Q: The target is a response regulator receiver domain-containing protein from Hyphomicrobiales: MTGKTGPTVIVVDDDDAVRHSLQFALELEGFQVRTYGNGEQLLSAGLIARGGCLVIDYSMPGLDGLALLARLRANGVCVPAILISARLTEDVRRRAAEAGYRRILEKPLEGPALVDCIRQATSPDVGGSGTSLR

The starting minibinder is: SMAEVLRTKQEIGFKFIRIASAHVEEAEELQKQVDETLRALMKEVSEENDLEELKKIKKYVEELKEESKKLVKRLRKERNQ

Computed backbone of the complex, before any changes:
């Protein structure tokens, strides 16, 4: 096994600056990052790896973040997902939970919080065992 | 030192994430923080004896400054539509 087997993070956001910034920062943290400009690009790319984490922007033209995850789940993709939203209302929070998002992060993003969420989502050790750093 | 450079890269990466995802007024303030952070890095590494390493750091700092400006310019354009 080589050190190039860090967890894969898939970012979907229609903003080039967000995709670039996330790739830059997350690769420094040891993740393997793939980015897509919209949900159709991700869906067209085919099967998503079993391990890893999705980071999906809520507000995208066309297929938004809720619809995208619903489509991925309907196709059997069970990779953990984190939603990014500029507005975090109780309705968005409820609908994101129903769609299967593990976490929701509000913009502007705090990089350390995002990294922690991704680490938790990609860890084989789930919290609550009593011996893990919490 | 290279440890200071790495720490600064991580800090700037997190600021870029905030800039790219912020409202334009907050992004402009964050851009000022990026400029200040990079200026502090250049001051700390100005005593670096390795001229090739210093040259690489200067190039990287200029690239980060340009990325910060592009991010804020993009957000202003979107707001003025």
């Amino acid at each position: 096994m080589t050190g190039k087997t860090g967890p894969t993070v898939i970012v979907v956001d229609d903003d080039d600056a967000v995709r670039h910034s996330l790739q830059f920062a997350l690769e420094l943290e040891g993740f393997q990052v793939r980015t897509y400009g919209n949900g159709e690009q991700l869906l067209s790319a085919g099967l998503i790896a079993r391990g890893g984490c999705l980071v999906i922007d809520y507000s995208m033209p066309g297929l938004d973040g809720l619809a995208l995850l619903a489509r991925l789940r309907a196709n059997g993709v069970c990779v953990p997902a984190i939603l990014i939203s500029a507005r975090l209302t109780e309705d968005v929070r409820r609908r994101a939970a129903e769609a299967g998002y593990r976490r929701i992060l509000e913009k502007p993003l705090e990089g350390p919080a995002l990294v922690d969420c991704i680490r938790q989502a990609t860890s084989p050790d789930v919290g609550g065992s009593g011996t893990s750093l919490r | 030192s290279m440890a200071e450079v790495l720490r600064t890269k991580q800090e700037i990466g997190f600021k870029f994430i905030r800039i790219a995802s912020a409202h334009v007024e907050e992004a402009e303030e964050l851009q000022k923080q990026v400029d200040e952070t990079l200026r502090a890095l250049m001051k700390e590494v100005s005593e670096e004896n390795d001229l090739e390493e210093l040259k690489k750091i200067k190039k990287y700092v200029e690239e980060l400054k340009e990325e910060s400006k592009k991010l804020v310019k993009r957000l202003r354009k979107e707001r003025n539509q």

A: Every structure and outcome here is computed, and none is measured in an assay.

Q: The first mutant has F14K and I17L, both in binder helix 1. F14 rests on the target's G111, P112 and V115, and I17 on S21, L22, A25 and L109. Does it attach better?

A: No, it is predicted to attach less well, and its placement is unclear. A charged lysine probably suits that nonpolar patch poorly, though either edit could be responsible.

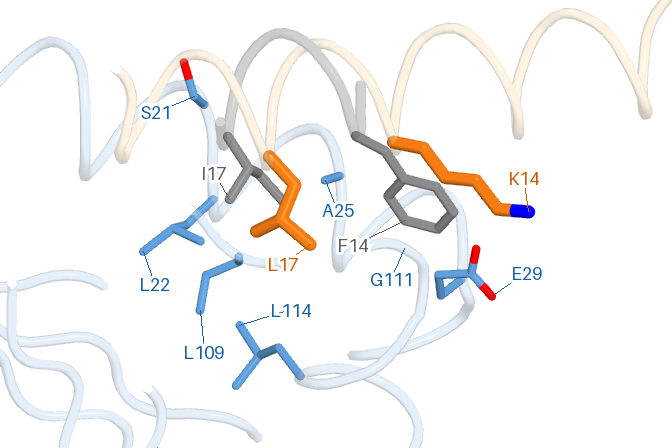
F14K and I17L near target S21, L22, A25, L109 and G111, with old side chains gray, new ones orange and target residues blue. In every panel, a dashed line is a polar contact in that particular model; only those that persist from model to model count as bonds in the text.

Q: Next come I17V and R74Q. In helix 3, R74 grazes the target's D16 and A17. How does binding shift, if at all?

A: Predicted binding doesn't shift. The pose is uncertain, so this is weak evidence that a smaller residue fits at 17. The starting design remains the incumbent.

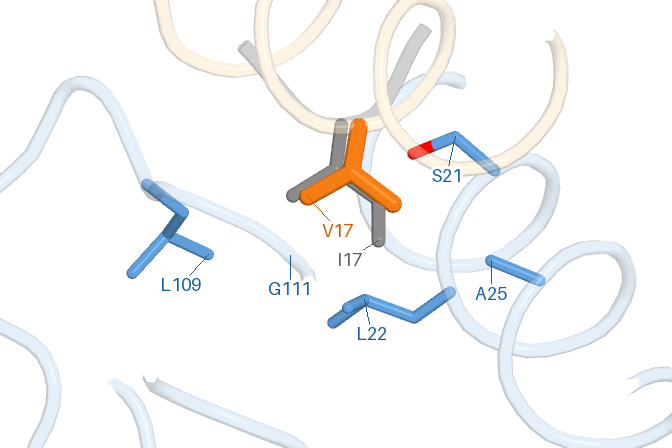
I17V beside target S21, L22, A25 and L109.

Q: L71, in helix 3, touches the target's A17. What does L71I do to the interaction?

A: Nothing notable; the modelled interaction holds. I71 meets target S21 instead, while binder I17 trades S21 for G111 and binder A20 leaves A17 and V18. The contacts seem to rearrange without net benefit, and the edit is dropped.

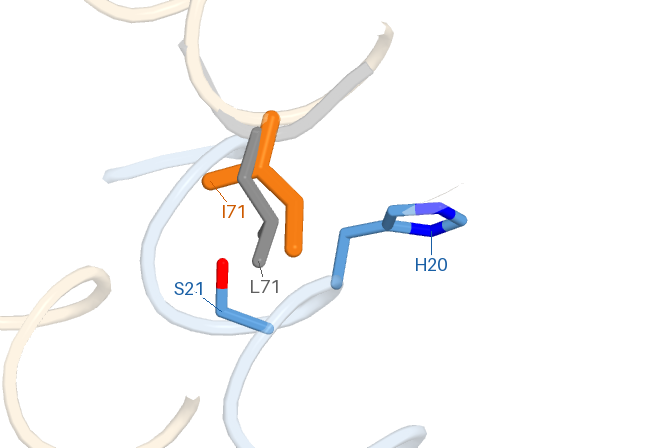
L71I near target H20 and S21, with the old binder laid onto the new pose.

Q: R18, in helix 1, lies against target P108 and forms a salt bridge with E110. Does R18M attach better?

A: No, about as before in the prediction, with no reliable pose. Methionine cannot form the salt bridge, which suggests that the bridge is dispensable.

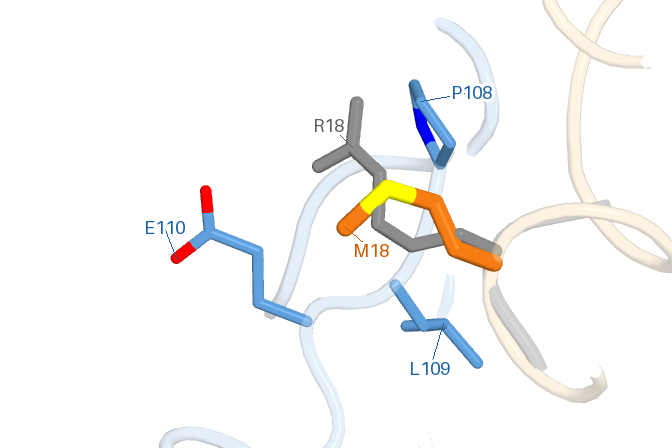
R18M beside target P108, L109 and E110.

Q: How does binding shift with F14K alone, replacing the ring on target G111, P112 and V115?

A: It is predicted to shift downward. No pose is dependable, but this edit is harmful by itself, probably because it puts a charge where a hydrophobic ring covered the target.

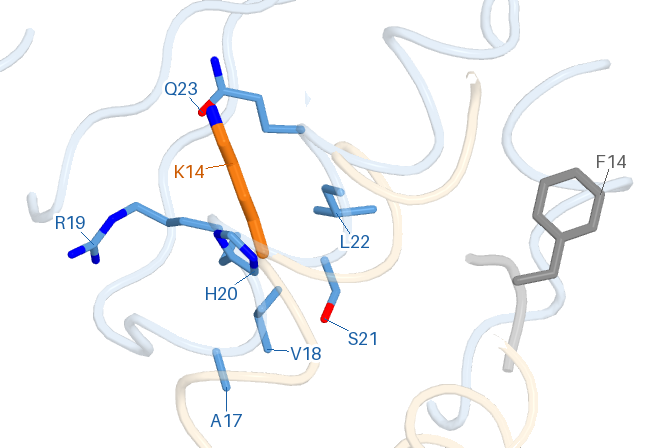
F14K with target residues A17 to Q23, the mutant laid onto the earlier design's pose.

Q: I57, in helix 3, has no lasting contact with the target. What does I57L do?

A: It tightens the predicted interaction, and this mutant becomes the incumbent. L57 makes no lasting contact either, so contacts don't explain the gain. Leucine generally favors helices more than isoleucine, which may help.

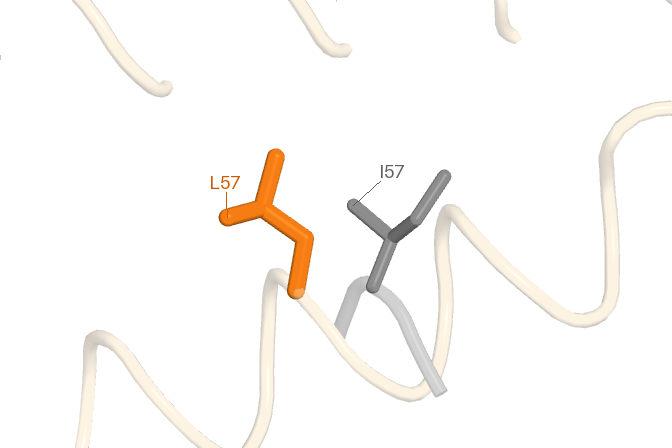
I57L, with the old binder laid onto the new pose and no target residue close enough to draw.

Q: Now R18E and R39Q. R18 pairs with target E110, while R39, in helix 2, stays clear of the target. Does this attach better?

A: No, it is expected to attach less well, and its position is unresolved. Glutamate might be repelled by E110 in this arrangement, but the edits' effects cannot be separated.

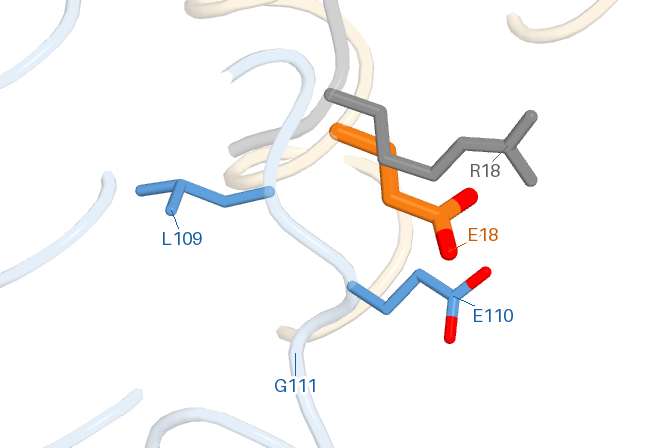
R18E near target L109, E110 and G111.

Q: Q10, in helix 1, hydrogen-bonds to target E29, and Q31, in helix 2, has no stable partner on the target. How does binding shift with Q10R and Q31K?

A: It shifts upward in the prediction, and both edits join the incumbent. R10 lies along E29 and forms a salt bridge, while K31 stays out of contact. Binder I17, L57 and E67 pick up target G111, F24 and A17 respectively, and L71 leaves A17. The charge pair is a plausible cause, though neither edit is tested alone.

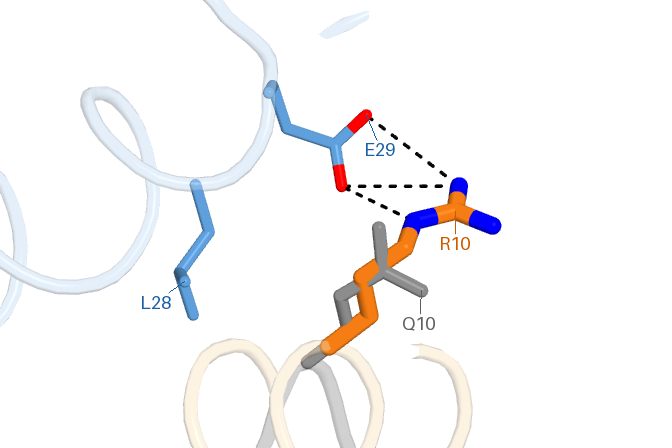
Q10R beside target L28 and E29.

Q: What do R18E and L64F do together? R18 contacts target P108 and E110, and L64, in helix 3, now leans on target H20.

A: They greatly loosen the modelled interaction, leaving no trustworthy pose. Charge reversal, added bulk or both could be at fault.

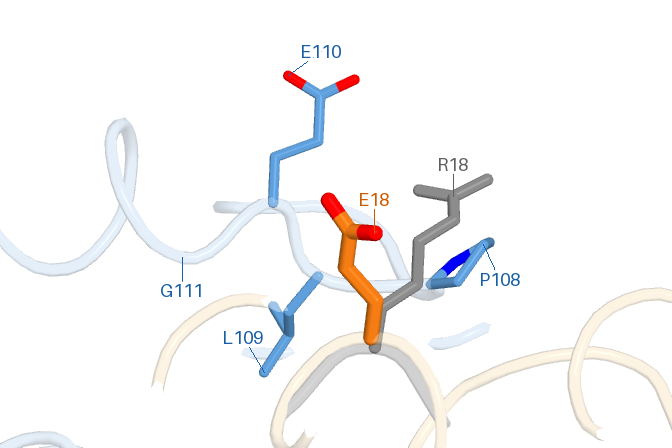
R18E near target P108, L109, E110 and G111.

Q: Does a mutant with F14M and L64I attach better? F14 covers target G111, P112 and V115, and L64 touches H20.

A: No, it is predicted to attach less well. M14 keeps those contacts and adds E29, but I64 only brushes F24. Binder F16, S21 and L71 gain contacts, while L57 leaves target F24 and E67 leaves A17. A flexible chain may replace the ring imperfectly, or isoleucine may fit poorly at 64.

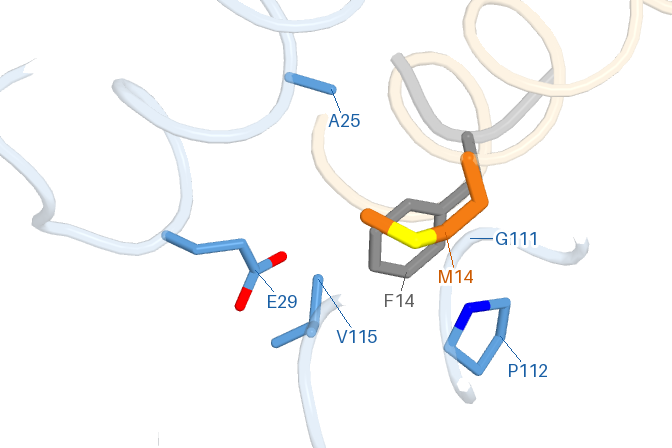
F14M among target A25, E29, G111, P112 and V115.

Q: R10 pairs with target E29, and R18 with E110 beside P108. How does binding shift with R10T and R18G?

A: Predicted binding shifts sharply downward, with no clear placement. Neither new residue can form a salt bridge, and glycine may destabilize helix 1. Since R18M is tolerated earlier, losing the E110 bridge is unlikely to be the whole explanation.

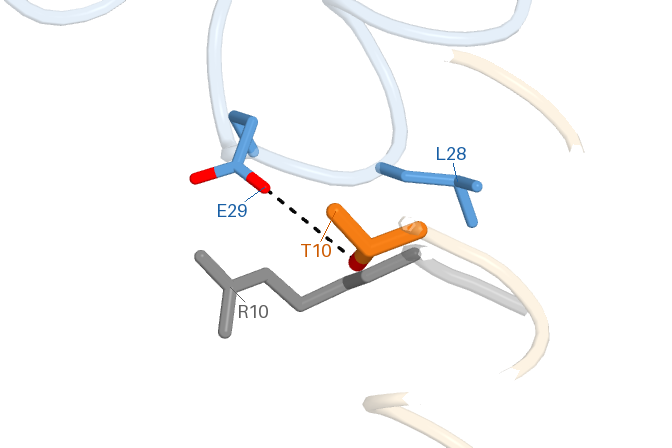
R10T beside target L28 and E29.

Q: R18 and its helix 1 neighbor A22 both touch target P108, with R18 also bridging to E110. What do R18E and A22H do?

A: They loosen the predicted interaction greatly, and the pose is uncertain. Histidine may crowd P108 where alanine fits, but its effect is entangled with the charge reversal.

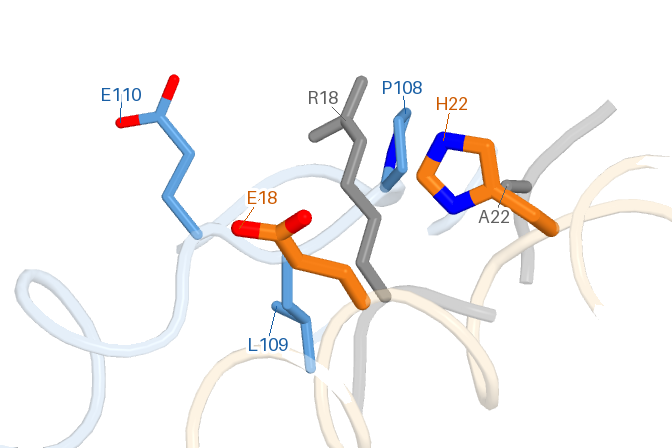
R18E and A22H beside target P108, L109 and E110.

Q: Does L64F alone, at the contact with target H20, attach better?

A: No, it is predicted to attach far less well, without a settled pose. The ring may be too bulky there. This edit could therefore account for the loss when it is paired with R18E.

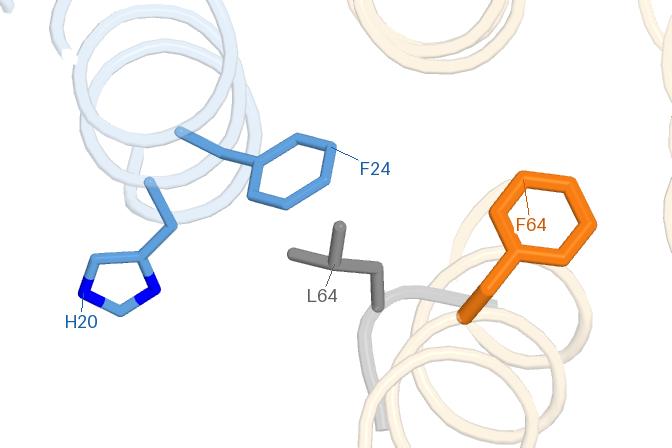
L64F near target H20 and F24, the mutant laid onto the earlier design's pose.

Q: E67, in helix 3, touches target A17 and hydrogen-bonds to H20. How does binding shift with E67D?

A: It shifts far downward in the prediction, and the placement is unreliable. Aspartate keeps the charge but is one carbon shorter, so it may fail to reach H20. It also favors helices less.

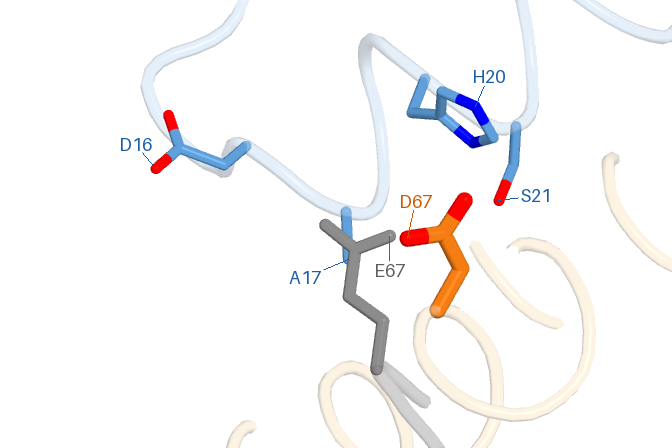
E67D near target D16, A17, H20 and S21.

Q: G13, in helix 1, just skims target F24 and A25. What does G13Y do?

A: It greatly loosens the computed interaction, and no convincing pose emerges. Glycine probably lets the helix approach closely, leaving no room for tyrosine.

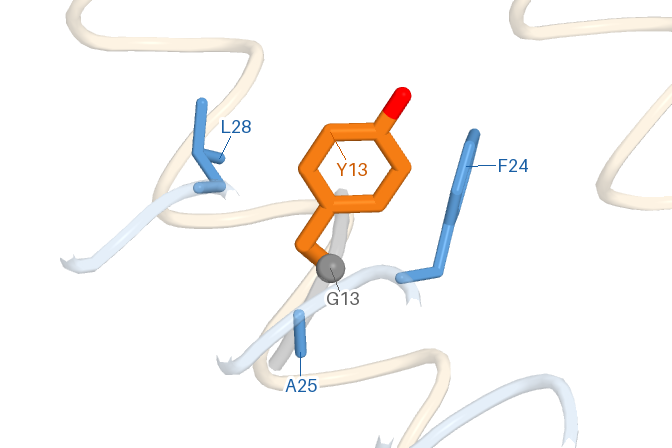
G13Y beside target F24, A25 and L28.

Q: Y60, in helix 3, sits against target F24. Does Y60I attach better?

A: Yes, it is predicted to attach far better and becomes the incumbent. I60 has no lasting target contact, but binder F16 and E67 now meet F24, and R74 meets D16. Binder I17, L57 and E67 give up G111, F24 and A17 respectively. Removing the tyrosine may let other side chains settle around F24.

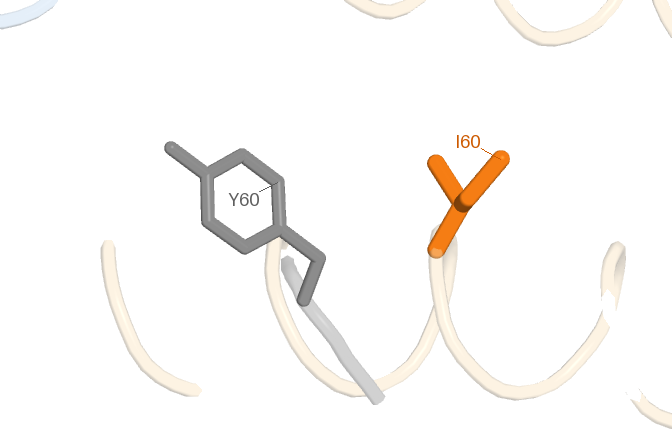
Y60I, with the old binder laid onto the new pose and no target residue close enough to draw.

Q: Binder H23 has no persistent target contact. How does binding shift with H23F?

A: It is predicted to shift steeply downward, with the pose in doubt. Contacts don't explain this. The residue lies at the end of helix 1 and may matter to the binder's own shape.

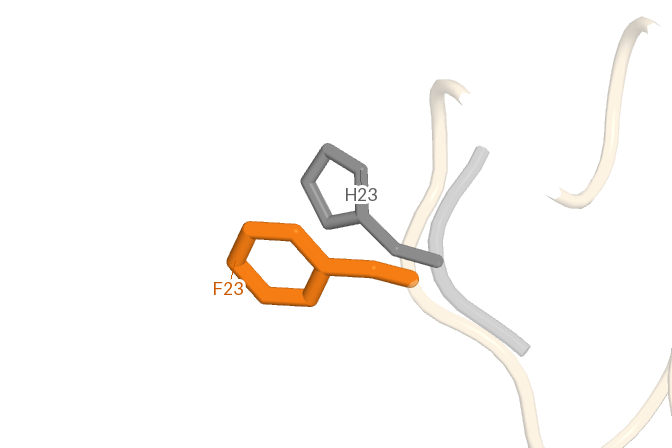
H23F, with no target residue close enough to draw.

Q: What does H23F do together with R39Q, when neither old residue holds a target contact?

A: The pair greatly loosens the predicted interaction, again with no dependable pose. H23F is enough for such a loss, and R39Q does not rescue it.

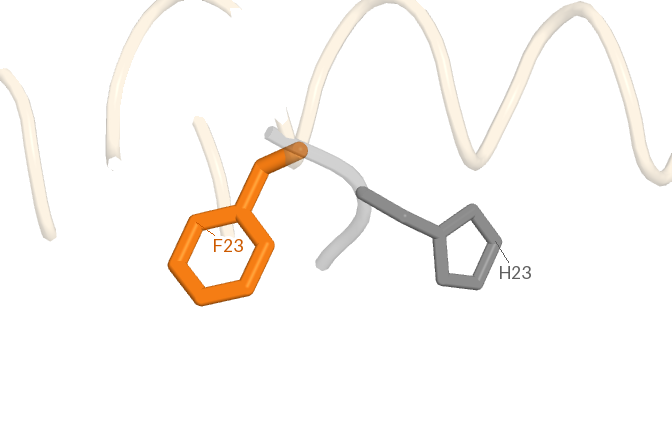
H23F in the double mutant, with no target residue near enough to show.

Q: Now R18E comes with E48I. R18 touches target P108 and bridges to E110, while E48 sits in a binder loop with no steady target partner. Does this attach better?

A: Yes, it is predicted to attach far better, and both edits are kept. The pose moves, with E18 only brushing P108 and L109 and I48 making no lasting contact. Binder V24 gains target K107, E25 gains A86, and K31 forms a salt bridge with D15, while E67 leaves F24 and R74 leaves D16. The new arrangement may accommodate a glutamate that otherwise appears only in losing mutants, but neither edit can be credited alone.

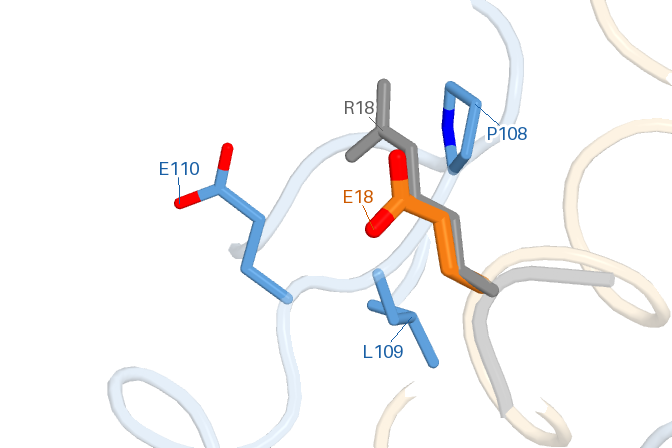
R18E near target P108, L109 and E110.

Q: Which design is best overall?

A: That last mutant, carrying Q10R, R18E, Q31K, E48I, I57L and Y60I. It has a confidently modelled interface and is predicted to bind far better than the start.

Its sequence is: SMAEVLRTKREIGFKFIEIASAHVEEAEELKKQVDETLRALMKEVSEINDLEELKKLKKIVEELKEESKKLVKRLRKERNQ

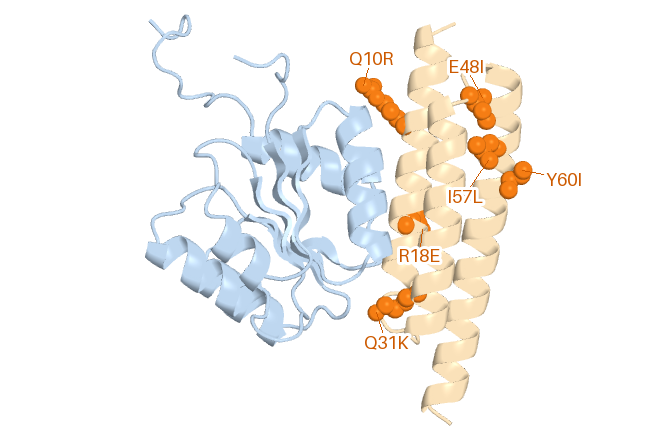
The final complex, with the target pale blue, the binder pale orange and side chains that differ from the start as orange spheres.

Q: What does this target want from a binder?

A: The predictions favor a hydrophobic face on binder helix 1, with F14 over target G111, P112 and V115, I17 against L22, A25 and L109, and F16 on F24. Small residues sit where the helix comes close: G13, A20, A22, and S21, which hydrogen-bonds to the backbone of target L109. Positive side chains at 10 and 31 complement target E29 and D15, whereas the bridge to E110 appears optional.

In the final pose, binder helix 2 covers the patch around target H20 and F24 with R39, M42 and V45. Binder D35 hydrogen-bonds to H20, although it lies near the like charge of target D16. Away from direct contact, the predictions favor leucine at 57 and isoleucine over tyrosine at 60.

They disfavor lysine at 14 and aromatic replacements at 13 and 23. In the earlier pose, where helix 3 meets the target, they also disfavor phenylalanine at 64 and a shortened acid at 67.